Changing a nanobody against a fungal cell wall galactomannoprotein

The target is an antigenic cell wall galactomannoprotein from Sordariales.

Target sequence: MKFSTLLAPLALLIPAATADHAGEVAIEQALIAVRDSTLKLGSMFPLWNGQYEGTKKIVNQTTAVLNNIRAGTAVATAAAPLAILETLGVAQQVILLAEAVPLAMQQLMDARPKFAALELVPVILMTVELQKCATRDMSAAITAKVPANLRDVANTLVLPINKALDRAIAAYQP

Starting nanobody, numbered sequentially along the chain: QVQLVESGGGLVQAEGSLRLSCLVSGDVSDILFMGWYRQAPGKQREFVARIYFGDITYYADSVRGRFTISKDNSKKTLYLQMGSLQPEDTAVYYCRLRSGGDYWGQGTQVTVSS

Modelled complex:
């Protein structure tokens, strides 16, 4: 870590100084981005009055969430296997995400009448199904880097995320 | 200002095929979906197919597997390819565009003879 902060911008020096933890840092940053974009999306649903004019912001933010999930899969795939201590750092971010997703999905389920009035329920259903597939891929990529003896715990931590997505999918059936 | 003009309707034998077109004129932005609806004599207008932003398609159960909705953005045209047509498909078919406004075409008659 000795000389990684000597060059400007600080981010350009990080590769050498964080090479030991570069995979962990990238995965944690990706999980934070997914969490923050998910909470932002969720907050839009109750604030939206259900009129056409607000739909573009929702679509753009939905795309941002999906892009963040896919970027997380890419960084996890490229990461070196995680040490046990690094795995604890990643697990903390998964726990925070597992708290955020159910909140956002409840807000989406509460918004169903507004989407139904615009005849958008089928496209929302397909969008959540796409997010579920992307979330499964990201989870698999991260779990592949977790020490083998911690993988059952890792799989348990994502269950609230999968359950919340399944609830939203069930609620958005035609 | 926005106008939808359907074409391609007509008389066709059972098990036949027909392709409907809907030409969009005027300025339209931020389209949520375009779609096809139909109204048989003595019945209420019913949903047939929609194509949403992102090219996601959705079909009524009665036409799934037989009809295909598509669009050509360069020609500003929506299509409905209808295959395996049956007499119960006889109706006036309407094109719809949903954006900030809700626009409907005049309809085109499709008649399927047995």
């Amino acid at each position: 870590m000795k000389f990684s902060t000597l060059l400007a911008p600080l981010a350009l020096l990080i590769p050498a100084a964080t090479a030991d933890h570069a995979g962990e840092v990238a995965i944690e940053q990706a999980l934070i981005a997914v969490r923050d974009s998910t909470l932002k999306l969720g907050s839009m649903f109750p604030l939206w009055n259900g009129q056409y004019e607000g739909t573009k912001k929702i679509v753009n933010q939905t795309t941002a969430v999906l892009n963040n999930i896919r970027a997380g899969t890419a960084v996890a795939t490229a990461a070196a296997p995680l040490a046990i201590l690094e795995t604890l750092g990643v697990a903390q971010q998964v726990i925070l995400l597992a708290e955020a997703v159910p909140l956002a999905m409840q807000q989406l389920m509460d918004a169903r009448p507004k989407f139904a009035a615009l005849e958008l329920v089928p496209v929302i259903l397909m969008t959540v199904e796409l997010q579920k597939c992307a979330t499964r891929d990201m989870s698999a990529a991260i779990t592949a880097k977790v020490p083998a003896n911690l993988r059952d715990v890792a799989n348990t931590l994502v269950l609230p995320i999968n359950k919340a997505l399944d609830r939203a999918i069930a609620a958005y059936q035609p | 200002q926005v106008q939808l003009v359907e074409s391609g309707g007509g008389l066709v034998q059972a098990e036949g095929s027909l392709r409907l077109s809907c030409l969009v004129s005027g300025d339209v932005s931020d389209i949520l979906f375009m779609g096809w609806y139909r109204q048989a004599p003595g019945k209420q207008r019913e949903f047939v197919a929609r194509i949403y932003f992102g090219d996601i398609t959705y079909y009524a159960d009665s036409v799934r597997g037989r009809f295909t909705i598509s669009k050509d953005n360069s020609k500003k045209t929506l299509y409905l390819q209808m295959g395996s047509l049956q007499p119960e498909d006889t109706a006036v078919y309407y094109c719809r565009l949903r954006s900030g406004g809700d626009y409907w075409g005049q309809g085109t008659q499709v008649t399927v003879s047995s």

All structures and binding outcomes here are computed predictions, not measurements.

The first step makes two changes in CDR2 of the starting design, F53L and Y58M. F53 rests against target V59 and V123, and Y58 against target P122 and P174. Swapped in together, the changes severely impair predicted binding. No reliable pose emerges, perhaps because smaller, flexible side chains cannot replace one or both rings. The starting design remains the baseline.

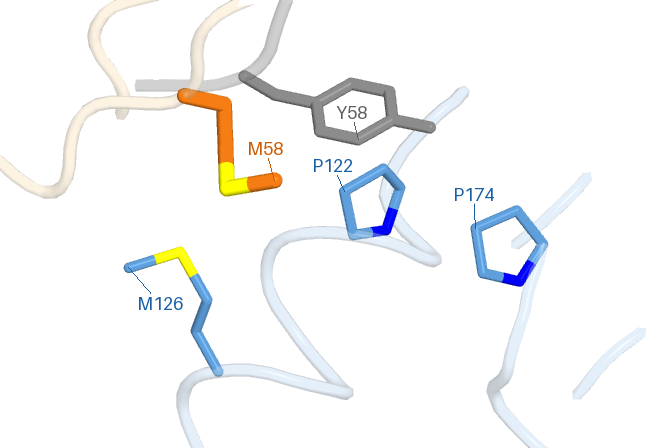
Y58M is shown with the old side chain gray, the new one orange, and target P122, M126 and P174 blue. Only one of the repeated predictions is pictured each time, with dashes for its possible hydrogen bonds; the text follows the consensus of the predictions, so the two can differ.

The next step pairs L32I in CDR1 with I56L in CDR2. L32 touches target Y52, T55 and L120, while I56 meets target V123 and M126. Relative to the baseline, the pair makes the modelled interaction weaker. L56 adds target P122, but I32 keeps only target Y52, which loses its backbone hydrogen bonds with binder S29 and D30 and trades binder S99 for R98. Isoleucine branches closer to the backbone than leucine and may fit position 32 less well.

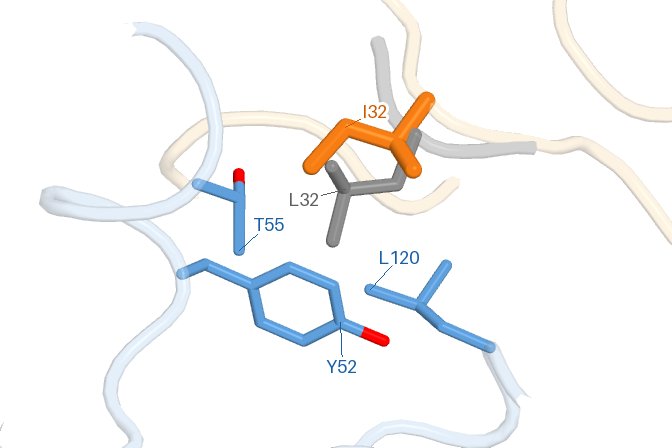
L32I is shown with target Y52, T55 and L120.

R50N in CDR2 comes with S99T in CDR3. R50 forms a salt bridge with target E119, and S99 lies against target Y52. With these changes, the binder is predicted to hold the target more tightly, and both enter the baseline. T99 keeps the serine's contact and binder F33 gains target L120, but N50 has no lasting partner and binder Y52 loses a hydrogen bond to the backbone of target E119. Better nonpolar packing may contribute, though the contacts do not clearly explain the gain.

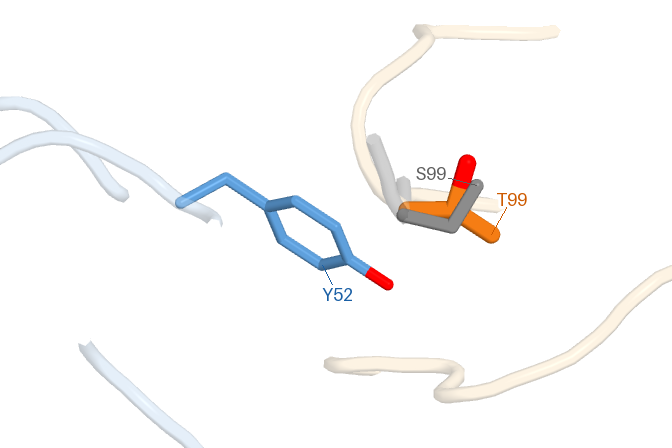
S99T is shown beside target Y52.

L32Q and Y52S follow. L32 sits among target Y52, T55 and L120, and the binder's own Y52, in CDR2, covers target L120, P122 and V123. The variant's computed affinity appears far lower than the baseline's. Its placement is uncertain, plausibly because both changes withdraw hydrophobic surface from around target L120.

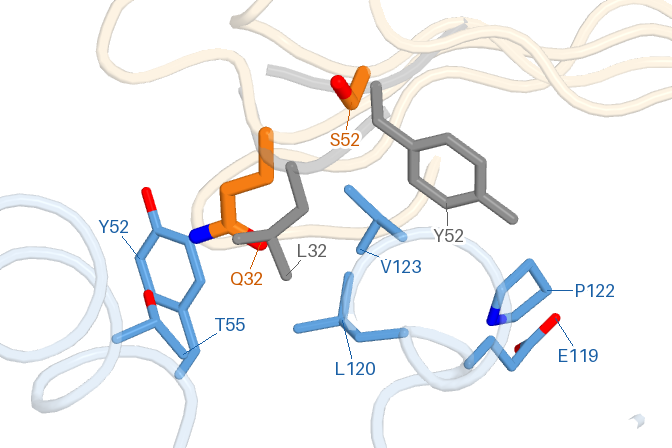
L32Q and Y52S are laid onto the baseline pose near target Y52, T55, L120 and V123.

Another step combines Y52V with R96H in CDR3. Binder Y52 spans target L120, P122 and V123, and R96 makes a salt bridge with target E119. Predicted affinity decreases sharply from the baseline, and no dependable pose is found. Valine lacks the ring's reach, and histidine is shorter than arginine and mostly uncharged, so either could be responsible.

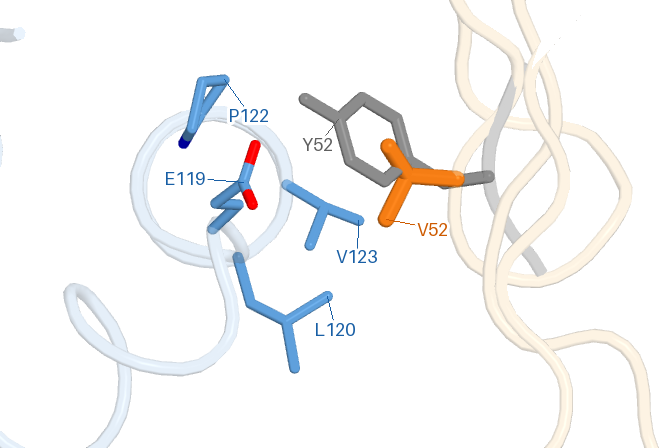
Y52V is laid onto the baseline pose beside target E119, L120, P122 and V123.

L32D is tried with T99S. Both old residues touch target Y52, and L32 also reaches target T55 and L120. The pair is expected to make a much looser binder. The complex has no well-defined arrangement. Since the starting design accommodates S99, the likelier cause is aspartate's charge in a largely nonpolar site.

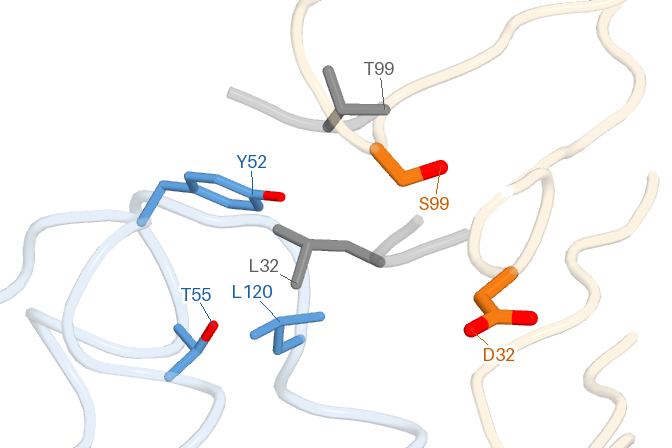
L32D and T99S are laid onto the baseline pose with target Y52, T55 and L120.

L32K, again with T99S, brings a positive charge to the leucine's place among target Y52, T55 and L120. Introduced into the baseline, the changes greatly impair modelled binding. K32 retains only target Y52, which S99 just grazes. Binder D30 loses its hydrogen bond and salt bridge, and binder F33 leaves target L120, although binder Y37 and Y58 pick up target E119 and P174, respectively. Position 32 seems to need leucine's shape as well as its hydrophobicity.

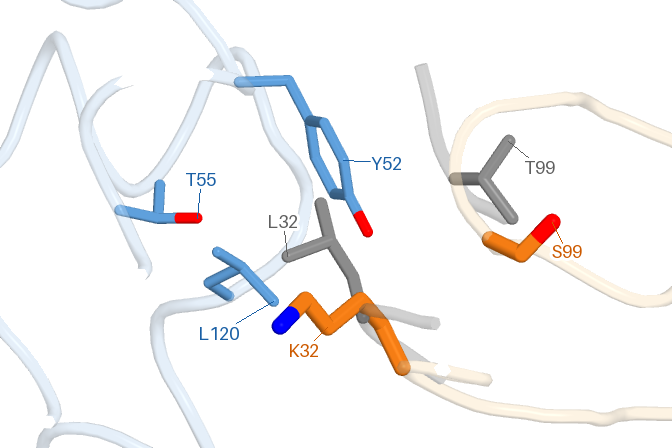
L32K and T99S are shown with target Y52, T55 and L120.

D30M and F33N both alter CDR1. D30 makes a backbone hydrogen bond with target Y52 and a salt bridge with target K56, while F33 leans on target E119 and L120. Relative to the baseline, the predicted interaction becomes much weaker. No pose can be assigned with confidence, and losing the charge pair, the ring or both could be why.

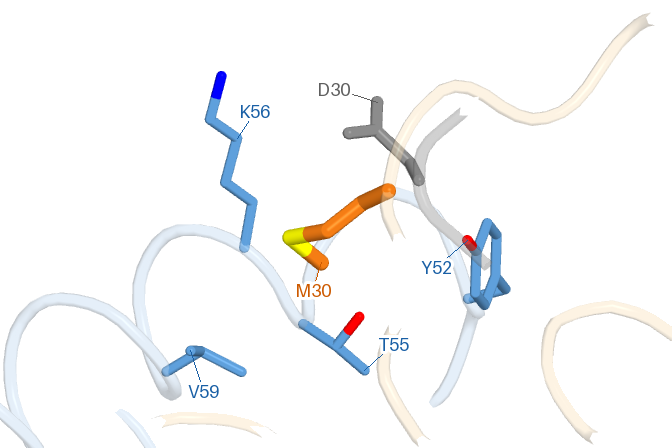
D30M is shown with target Y52, T55, K56 and V59.

L32I returns alongside Y52D. L32 contacts target Y52, T55 and L120, and binder Y52 contacts target L120, P122 and V123. Once changed, the binder is predicted to bind far more loosely, without a settled pose. The loss exceeds that of the earlier L32I pair, suggesting that a carboxylate is a poor substitute for the ring on this hydrophobic patch.

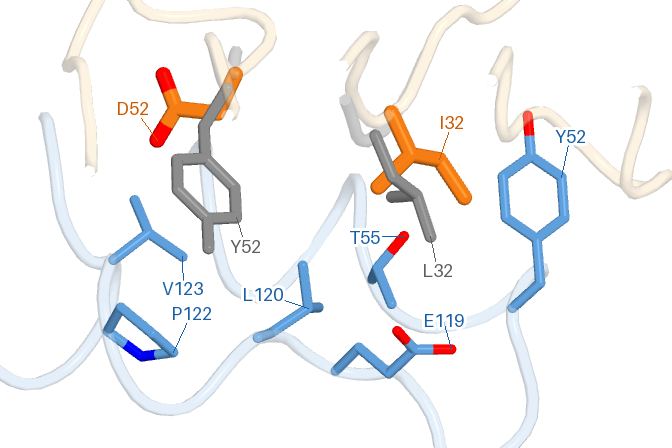
L32I and Y52D are laid onto the baseline pose near target Y52, L120, P122 and V123.

S29E in CDR1 is combined with R98Y in CDR3. S29 brushes target Y52, and R98 skims target A117 and L118. Computed affinity appears much lower than the baseline's, and the binder's position is unresolved. Such light contacts explain little, but both changes make the binder more negative, which may be unfavorable near target E119.

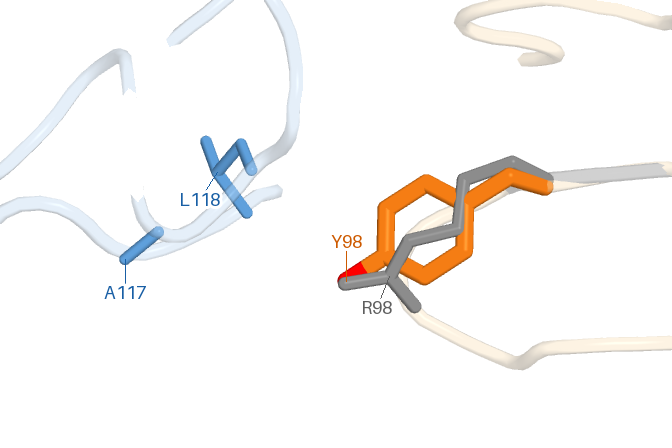
R98Y is laid onto the baseline pose beside target A117 and L118.

T57V in CDR2 accompanies G100M in CDR3. T57 only just reaches target M126, as G100 does target Y52. With the baseline as reference, predicted affinity decreases. V57 remains marginal, while M100 settles against target Y52 and E53, and binder T99 loses its contact with that tyrosine. The methionine may displace a more useful neighbor.

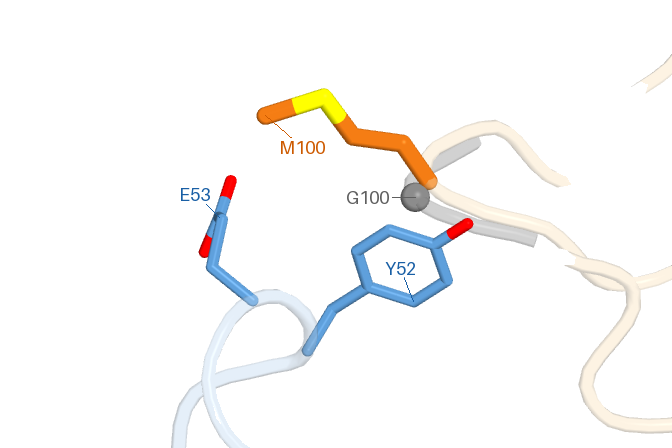
G100M is shown with target Y52 and E53.

R98E and G100N change two CDR3 residues in light contact, the first with target A117 and L118 and the second with target Y52. They are expected to make the binder much looser. No trustworthy pose results. Glutamate might be repelled by target E119, or the loop might need glycine's flexibility.

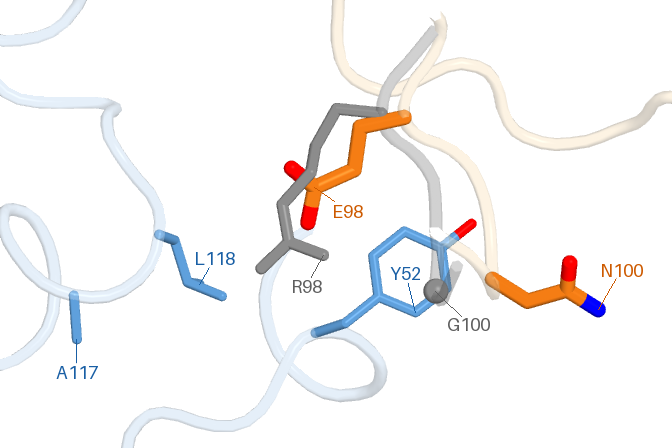
R98E and G100N are laid onto the baseline pose with target Y52, A117 and L118.

Y52H and Y58K replace two CDR2 tyrosines. Binder Y52 lies over target L120, P122 and V123, and Y58 in this baseline meets target P122 and M126. Together the changes strongly impair predicted binding, leaving no clear pose. A smaller, polar ring and a charged chain probably cover this nonpolar helix surface poorly.

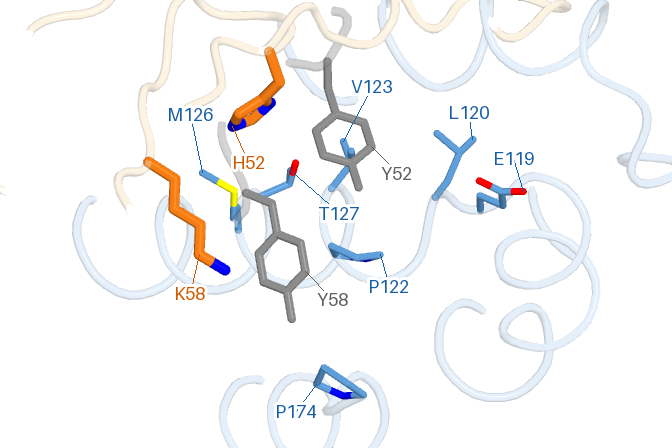
Y52H and Y58K are shown with target L120, P122, V123 and M126.

D30K is paired with R98I. D30 bonds to target Y52 and K56, while R98 sits at the edge of target A117 and L118. The pair makes the modelled interaction far weaker than the baseline's. The binder adopts a different pose, with K30 against target Y52 and I98 against target P122 and V123. Repulsion between K30 and target K56 may help drive the shift.

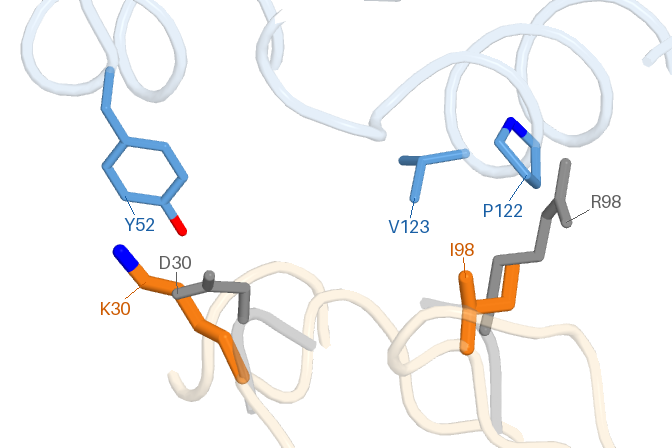
R98I and D30K are shown with target Y52, P122 and V123, the old binder laid onto the new pose.

Y52K comes with Y58W. Both binder tyrosines touch target P122, with the first also on target L120 and V123 and the second on target M126. So altered, the binder is predicted to bind much more loosely, and it finds no convincing placement. Lysine may put charge against a hydrophobic patch, and tryptophan may be too bulky.

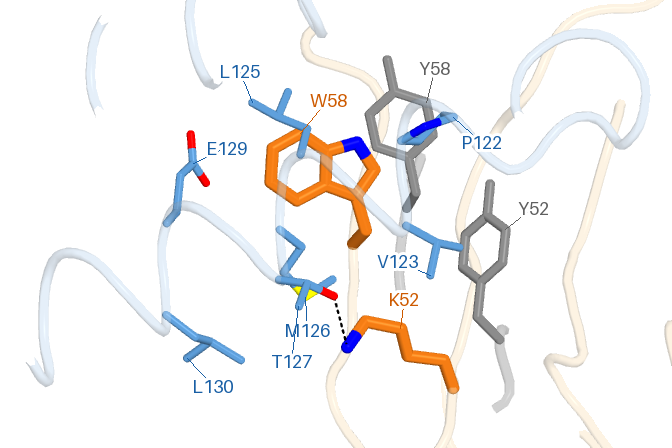
Y52K and Y58W are shown with target P122, V123, M126 and L130.

I56Y is tried with T99S. I56 rests on target V123 and M126, and T99 on target Y52. The variant's computed affinity appears higher than the baseline's, and both changes are kept. Y56 holds the same partners and extends to target L130, while S99 stays against target Y52. Binder Y52 moves from target P122 to M126, which binder Y58 releases, and binder R98 gains a salt bridge with target E119. The larger ring's coverage of the helix is a plausible cause, though I56Y is never tested alone.

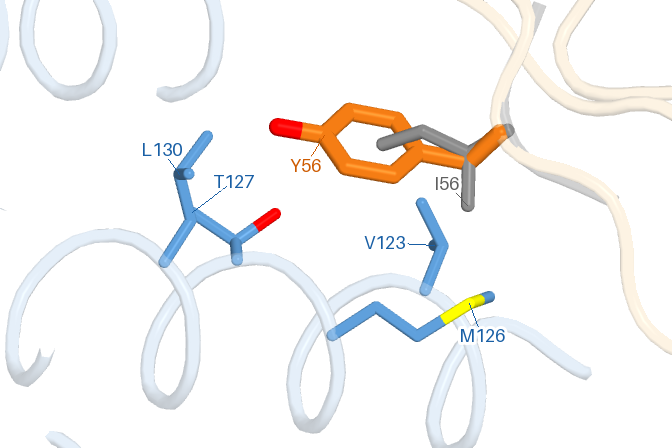
I56Y is shown with target V123, M126, T127 and L130.

This design is the best overall, with a confidently modelled interface and predicted binding far better than at the start. Position 99 has returned to serine, so only R50N and I56Y remain.

Final sequence: QVQLVESGGGLVQAEGSLRLSCLVSGDVSDILFMGWYRQAPGKQREFVANIYFGDYTYYADSVRGRFTISKDNSKKTLYLQMGSLQPEDTAVYYCRLRSGGDYWGQGTQVTVSS

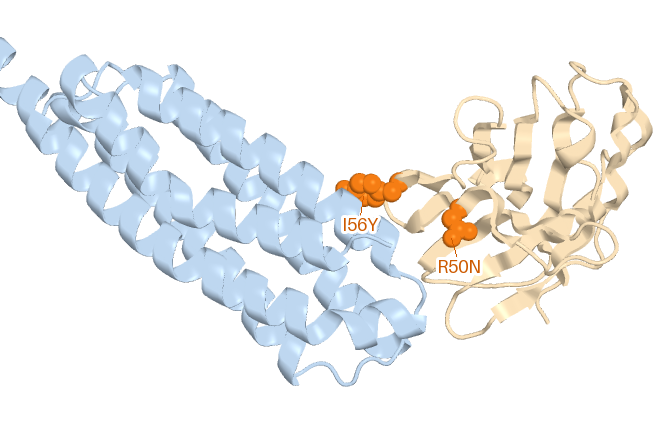
The final complex is shown with the target pale blue, the binder pale orange, and the R50N and I56Y side chains as orange spheres.

The predictions favor a binder that covers the target's hydrophobic helical surface with aromatic rings. Binder Y52, F53, Y56 and Y58 together span target V59, L120, P122, V123, M126 and L130. In CDR1, leucine is preferred at position 32, among target Y52, T55 and L120, with binder F33 alongside. Charge pairs complete the interface: binder D30 with target K56, and binder R96 and R98 with target E119. Binder position 50 does not need arginine, and position 99 accepts serine or threonine.

The predictions disfavor polar, charged or beta-branched replacements for binder L32, replacing the tyrosines at binder positions 52 and 58, removing the charges at 30, 96 or 98, and enlarging G100. Because every step changes two residues, these preferences for individual positions remain inferences.